Mutational analysis of an antibody Fv against a C2 domain

The target is a C2 domain of human tandem C2 domains nuclear protein.

Target sequence: DFGRLNVKLFYNSSVEQIWITVLQCRDLSWPSSYGDTPTVSIKGILTLPKPVHFKSSAKEGSNAIEFMETFVFAIKLQNLQTVRLVFKIQTQTPRKKTIGECSMSLRTLSTQEMDYSLDI

Starting Fv, with the heavy chain (HC) and light chain (LC) each numbered sequentially: VH: QVQLVQSGAEVKKPGASVKVSCKAFGYDFTDYYMHWVRQAPGQGLEWVGWIYPESGKTNYAQKFQGRVTMTRDTSISTAYMELSRLRSDDTAVYYCARNEQGRIPLDIWGQGTMVTVSS VL: DIQMTQSPSSVSASVGDRVTIACRASESVGNALNWYQQRPGKAPQLLIYAASNLQSGVPSRFSGSGSGTDFTLTINSLQPEDFATYYCQQAYSPSSTFGGGTKLEIK

Predicted structure:
């Protein structure tokens, strides 16, 4: 475990949208080789046949980073049954590098807002 | 060039309906929400609703439920907003504006359509 | 519906001044807050999206900050073309709402 990513998800059937909120990273373990504090963003991927990508703002790295950013995509419920939501934790400074990854299946996505804690 | 071009000004009597069009150029019309926003003379911006052209799904502000209908014709990349049972306080400039799905802002706006409701 | 309250409703300022405009949401909208500029007789134009990101082509004298319920648009060193009305917009809810606007006038 390099840390945890907290997200909030739900499917809003009345408007046919998936709602993805990137809440925070916490308990991050930074490799000792990092001298300067990097800036960090979360890249998300919905694994549709034409993949959908999104990216949070960059935040100064620490053991806990608050994003609180929401991403909303039009998608029919049936199309979620084979889709994964993949998150990549990336530095942006001094250079772009993926330092962690987590994912979840959307097959059982709730119609109620639910918080998820994903191990990186 | 990406742009949204709206139909011309309308003058209507109370009780009538109006249908405003918004033709999209230079991008994939089906990949962007189309929002409608109005502005009464001397007043602020008021969100009316959106349509997602790919599916035809709509969402309207509560104030306009039952009086507004948003449609589109994807073959000509055109969105429509129809407002019925017009009253004098519906007098406004009506804008269309696009919103890339997965993003949050209205990045391109039409030029606006003045709708005047007077007896 | 999420209510958006802008303050002040108008402000008088001179070229070169620093101006700050506030926007408060009735409940948290995360960073899903956009700012628009509307010059007289023109359609609105996007300035800032997601609280703090400048739209392409927007001068660097504009900046945005805040998250949750309290947001600020700042204009450093006003130019003549900045005299306009500014609107915030929450895009957190499927049913979006705008603030009442802030008119920036020449002193």
């Amino acid at each position: 475990d390099f840390g945890r990513l907290n997200v909030k998800l739900f499917y809003n059937s009345s408007v046919e949208q998936i709602w993805i909120t990137v809440l925070q990273c916490r308990d991050l373990s930074w490799p000792s080789s990092y001298g300067d504090t990097p800036t960090v963003s979360i890249k998300g991927i919905l694994t549709l046949p034409k993949p959908v990508h999104f990216k949070s703002s960059a935040k100064e790295g620490s053991n806990a980073i608050e994003f609180m950013e929401t991403f909303v995509f039009a998608i029919k419920l049936q199309n979620l049954q084979t889709v994964r939501l993949v998150f990549k934790i990336q530095t942006q400074t001094p250079r772009k590098k993926t330092i962690g990854e987590c994912s979840m299946s959307l097959r059982t996505l709730s119609t109620q807002e639910m918080d998820y804690s994903l191990d990186i | 060039q990406v742009q949204l071009v709206q139909s011309g000004a309308e003058v209507k009597k109370p009780g009538a309906s109006v249908k405003v069009s918004c033709k999209a150029f230079g991008y994939d019309f089906t990949d962007y929400y189309m929002h409608w926003v109005r502005q009464a003379p001397g007043q602020g911006l008021e969100w009316v609703g959106w349509i997602y052209p790919e599916s035809g799904k709509t969402n309207y502000a509560q104030k306009f439920q039952g009086r507004v209908t948003m449609t589109r014709d994807t073959s000509i990349s055109t969105a429509y907003m129809e407002l019925s049972r017009l009253r004098s306080d519906d007098t406004a400039v009506y804008y269309c504006a696009r919103n890339e799905q997965g993003r949050i802002p209205l990045d391109i706006w039409g030029q606006g359509t003045m709708v005047t409701v007077s007896s | 519906d999420i209510q958006m309250t802008q303050s002040p409703s108008s402000v008088s300022a001179s070229v070169g001044d620093r101006v700050t405009i506030a926007c408060r949401a009735s409940e948290s909208v995360g960073n899903a807050l956009n700012w628009y500029q509307q010059r007289p007789g023109k359609a609105p134009q996007l300035l800032i999206y997601a609280a703090s990101n400048l739209q392409s082509g927007v001068p660097s004298r504009f900046s945005g900050s805040g998250s949750g319920t309290d947001f600020t648009l700042t204009i450093n060193s006003l130019q003549p073309e900045d005299f306009a009305t500014y609107y915030c917009q929450q895009a957190y809810s499927p049913s979006s709402t705008f603030g009442g606007g802030t008119k920036l006038e020449i002193k």

All structures and binding effects described here are predicted by computation, and none is measured.

(1) The first design combines HC W50I with HC G102W, and predicted binding is greatly reduced. In the parent sequence, here the starting Fv, HC W50 of CDR-H2 rests against target V15, while HC G102 of CDR-H3 shares a main-chain hydrogen bond with target V72. The mutant cannot be placed reliably, but a bulky indole replacing glycine may keep the two backbones apart.

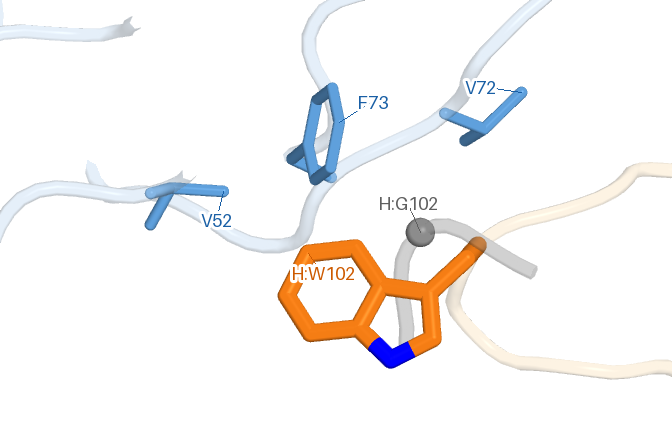
HC G102W beside target V52, V72 and F73, with the old side chain in gray, the new in orange and target residues in blue. Throughout, dashed lines are the polar contacts of just the one model drawn; the text goes by what most predictions agree on, which may be fewer bonds.

(2) Pairing HC Q101V with HC G102W gives a large predicted loss. HC Q101 normally lies against target F73 and hydrogen-bonds to the backbone of target A74, and valine offers neither its reach nor its amide. No dependable complex emerges, and either mutation could disturb the fit of CDR-H3 along this strand.

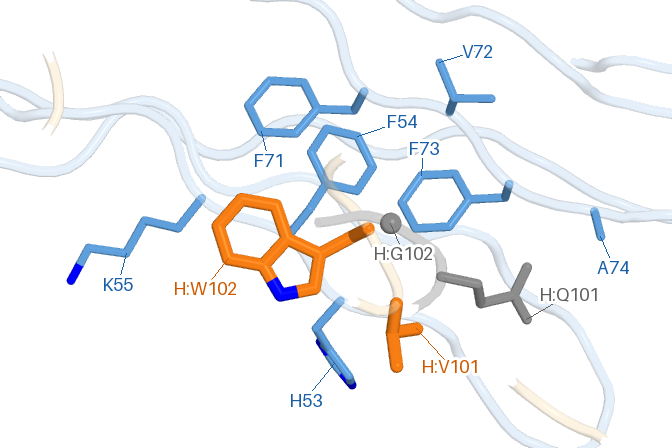
HC Q101V and HC G102W with target H53, F54, K55 and F71 to A74.

(3) With HC Y33N and HC G102I, predicted affinity is much lower. The parent's HC Y33, in CDR-H1, hydrogen-bonds to target Q17, which asparagine may be too short to reach. Branched isoleucine could also hinder the backbone approach to target V72, although the mutant's position is too uncertain to confirm either idea.

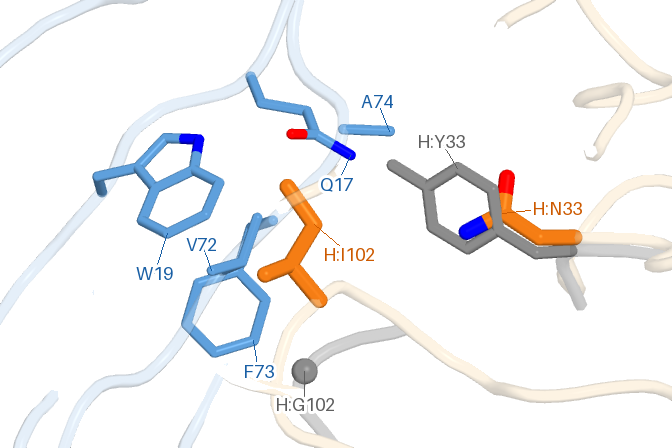
HC Y33N and HC G102I overlaid on the parent complex, with target Q17, W19 and V72 to A74.

(4) LC G30N and LC S93I leave predicted binding essentially unchanged. In CDR-L1, glycine grazes target M68, and asparagine adds only faint contact with target T21 and T70. In CDR-L3, isoleucine brushes target W19 just as serine does. Both positions appear peripheral, and the parent sequence is retained.

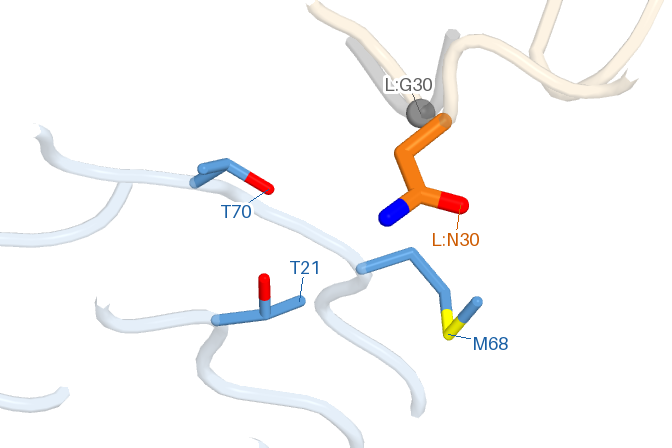
LC G30N near target T21, M68 and T70.

(5) The design carrying HC W50V and HC Y52D is far inferior by the score. The parent's CDR-H2 rings cover small nonpolar residues, HC W50 meeting target V15 and HC Y52 meeting target A74. The mutant has no trustworthy binding geometry, but valine plausibly leaves a gap, and aspartate would be costly to bury against a methyl group.

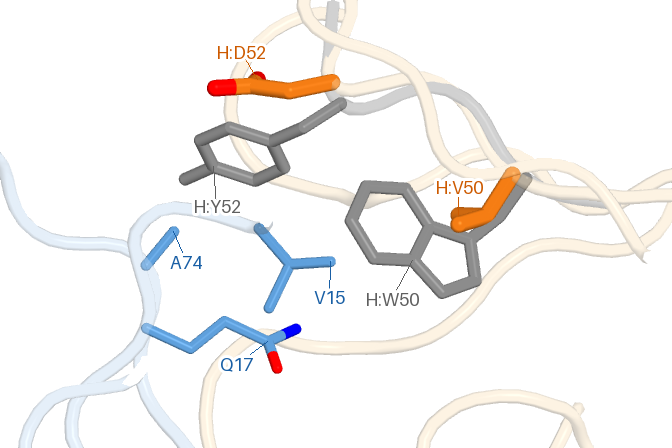
HC W50V and HC Y52D overlaid on the parent complex, with target V15, Q17 and A74.

(6) HC Y33W together with HC Q101G sharply reduces predicted binding. Tryptophan remains aromatic but lacks the hydroxyl suited to target Q17, while glycine removes the side chain lying against target F73 and may loosen the loop. The new contacts cannot be established, nor the two effects separated.

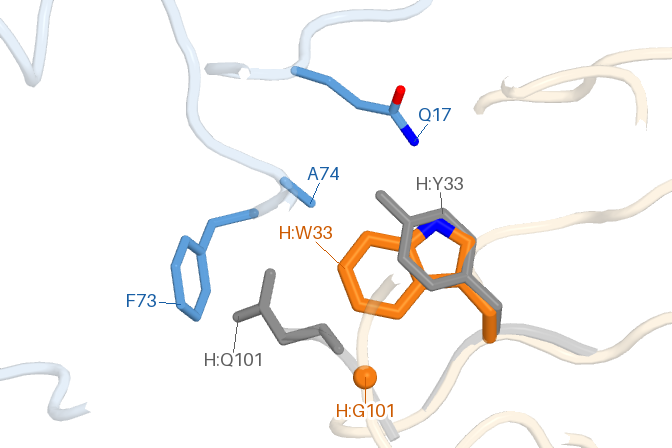
HC Y33W and HC Q101G overlaid on the parent complex, with target Q17, F73 and A74.

(7) Introducing HC G102L and HC I104Y produces a large predicted loss. HC I104 has no persistent target contact in the parent, so suspicion falls on replacing the glycine bonded to target V72, as in designs 1 to 3. Tyrosine could nevertheless distort CDR-H3 on its own, and the poorly defined complex leaves the question open.

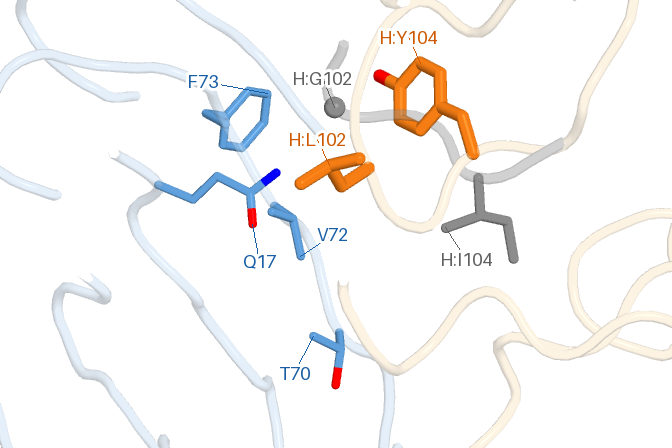
HC G102L and HC I104Y overlaid on the parent complex, with target Q17, T70, V72 and F73.

(8) When HC Y33Q accompanies HC Q101M, predicted affinity is far lower. Glutamine could still hydrogen-bond to target Q17 but lacks the rigid ring, and methionine offers similar length beside target F73 without an amide. No reliable arrangement is found, suggesting that at least one site needs both its original shape and its polarity.

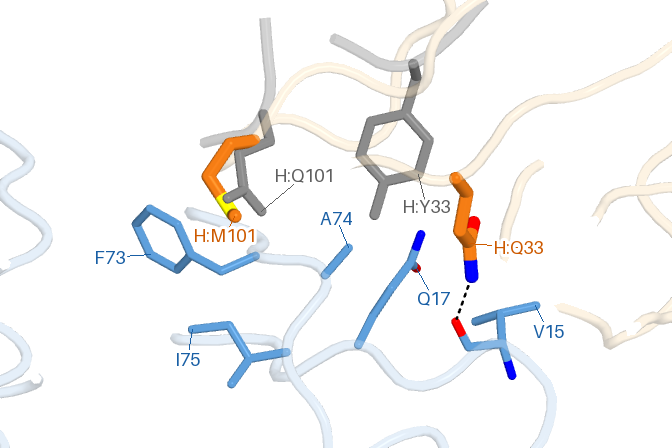
HC Y33Q and HC Q101M with target V15, Q17, F73, A74 and I75.

(9) HC Y33N is next paired with LC N31Y, and predicted binding is greatly reduced. The mutations alter the partner of target Q17 and the CDR-L1 residue resting on target E69, and their new contacts are uncertain. Every design replacing HC Y33 has fared badly, which implicates that tyrosine without isolating it. The starting Fv remains the parent sequence.

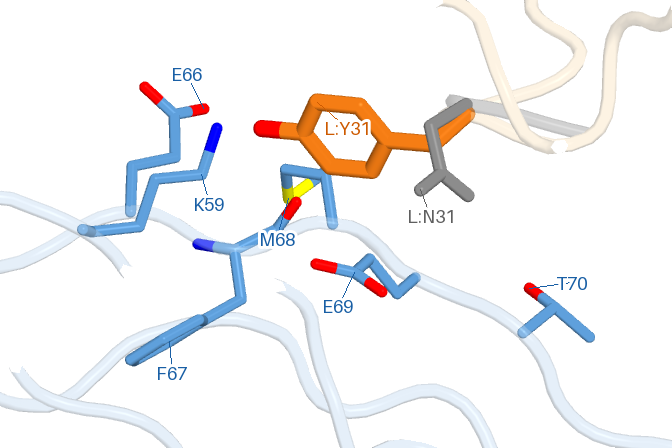
LC N31Y overlaid on the parent complex, with target K59 and E66 to T70.

(10) Combining HC Y52F with LC A32Q improves predicted binding. Phenylalanine sits against target A74 as tyrosine does, so the hydroxyl seems dispensable at this nonpolar spot. In CDR-L1, where alanine makes no lasting contact, glutamine reaches target T70, although LC N31 loses its close fit to target E69. Either mutation may supply the gain, and both enter the parent sequence.

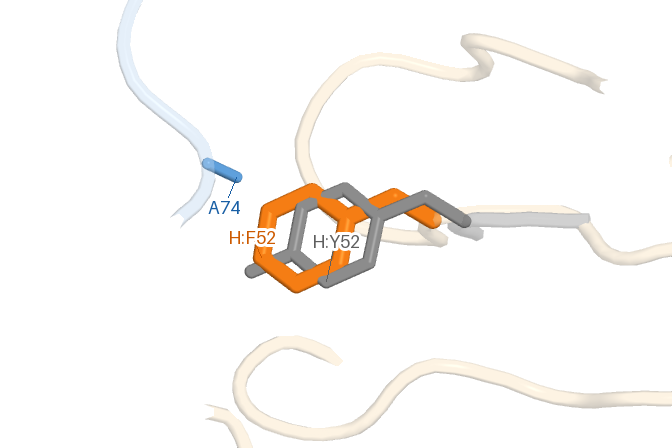
HC Y52F beside target A74.

(11) With LC N31Y and LC S93F, predicted affinity is about the same. Tyrosine turns glancing contact with target M68 and E69 into packing against M68, and phenylalanine settles against target W19, which serine only skims. A salt bridge between HC D31 and target K50 disappears, possibly offsetting the added packing. Neither mutation is kept, though the tolerance of LC N31Y further implicates HC Y33N in design 9.

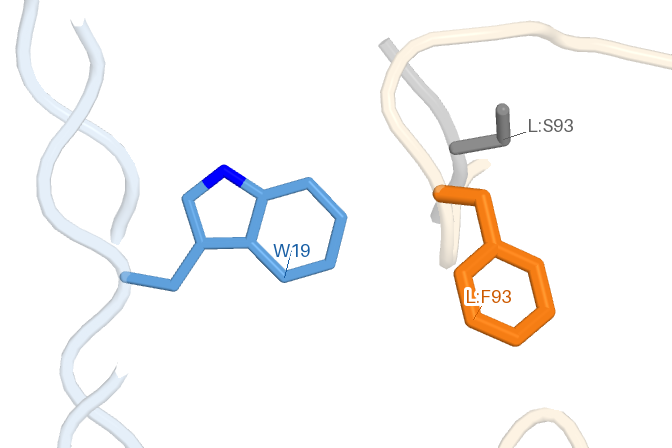
LC S93F beside target W19.

(12) HC K57I and LC P94L yield a predicted gain. In CDR-H2, isoleucine gives up lysine's hydrogen bond to the backbone of target S14 but stays against target V15 and E16. In CDR-L3, proline's packing with target V15 and W19 gives way to light leucine contacts with target N12, V15, Q17 and W19. Elsewhere, HC Y33 gains packing against target Q17, and HC D31 loses its salt bridge to target K50. A more nonpolar surface around target V15 and a closer fit at Q17 may outweigh the losses. Both mutations are carried forward.

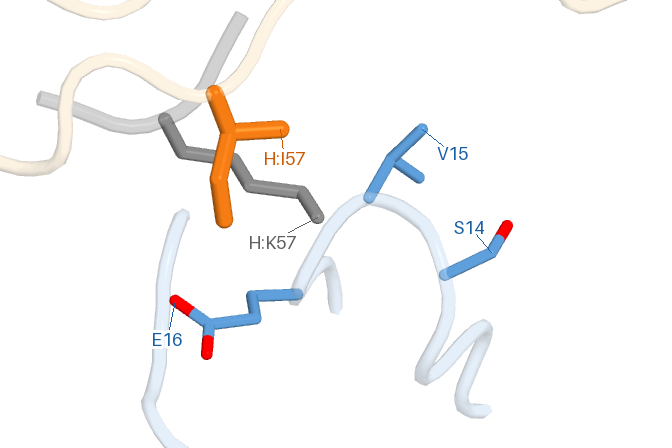
HC K57I with target S14, V15 and E16.

(13) The design adding HC E100P and LC A91W is superior by the score. The contacts do not explain this: neither residue at HC position 100 steadily engages the target, and the CDR-L3 tryptophan, like alanine, only grazes target W19. Proline might stiffen CDR-H3 in a useful shape, but that is conjecture. Both mutations join the parent sequence.

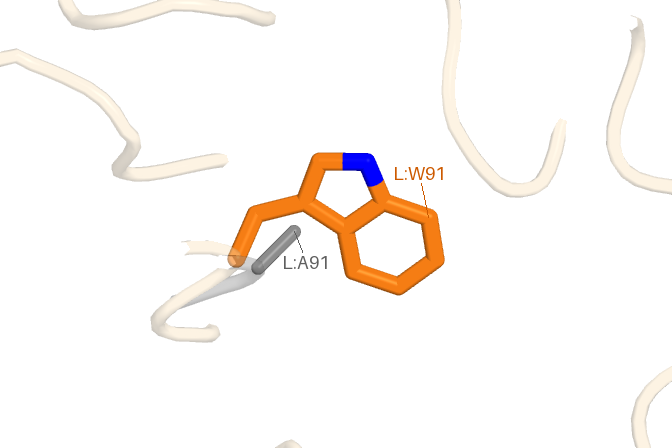
LC A91W, with no target residue near enough to be drawn.

(14) HC I57W with HC R103L lowers predicted affinity greatly. In the parent, HC R103 of CDR-H3 forms a salt bridge with target E69 and lies along target F71, and leucine cannot supply that charge. Tryptophan may also be too large for the site beside target V15 and E16. The mutant has no credible placement, and the parent sequence stands.

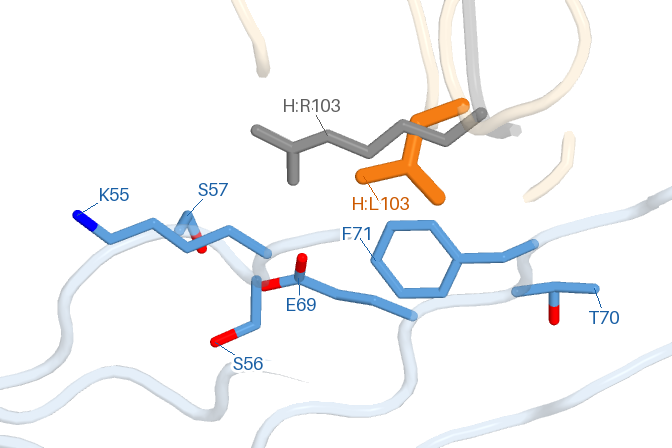
HC R103L overlaid on the parent complex, with target K55 to S57 and E69 to T71.

The best sequence overall is design 13, whose predicted binding is greatly improved over the start and whose interface is modelled with confidence. It carries HC Y52F, K57I and E100P, and LC A32Q, A91W and P94L.

Final sequence: VH: QVQLVQSGAEVKKPGASVKVSCKAFGYDFTDYYMHWVRQAPGQGLEWVGWIFPESGITNYAQKFQGRVTMTRDTSISTAYMELSRLRSDDTAVYYCARNPQGRIPLDIWGQGTMVTVSS VL: DIQMTQSPSSVSASVGDRVTIACRASESVGNQLNWYQQRPGKAPQLLIYAASNLQSGVPSRFSGSGSGTDFTLTINSLQPEDFATYYCQQWYSLSSTFGGGTKLEIK

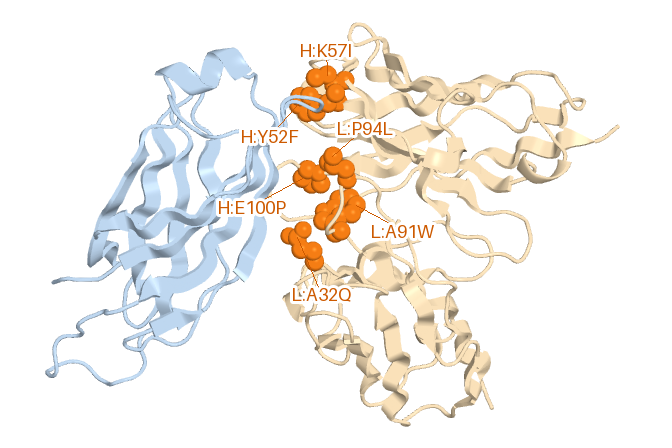
The final complex, with the target in pale blue, the binder in pale orange and side chains that differ from the start as orange spheres.

The predictions favor a binder whose CDR-H3 follows the target strand from E69 to A74. HC G102 bonds to the backbone of target V72, HC Q101 engages target F73 and A74, and the long, positive HC R103 meets target E69 and F71. Around this core, they favor tyrosine at HC 33 for target Q17, tryptophan at HC 50 over target V15 and Q17, an aromatic ring at HC 52 on target A74, and a medium-sized nonpolar residue at HC 57. Polar contacts complete the modelled interface: acidic HC E54 pairs with target K76, while LC N31 and LC Q32 hydrogen-bond to the target M68 backbone and target T70, respectively.

Because mutations come in pairs, these individual preferences remain inferences. With that caution, the predictions argue against adding bulk at HC G102, replacing HC Y33 or HC Q101, shrinking the CDR-H2 aromatics, or combining a large ring at HC 57 with loss of the charge at HC 103. Larger side chains at LC 30, 31 and 93 appear tolerated but bring no predicted gain.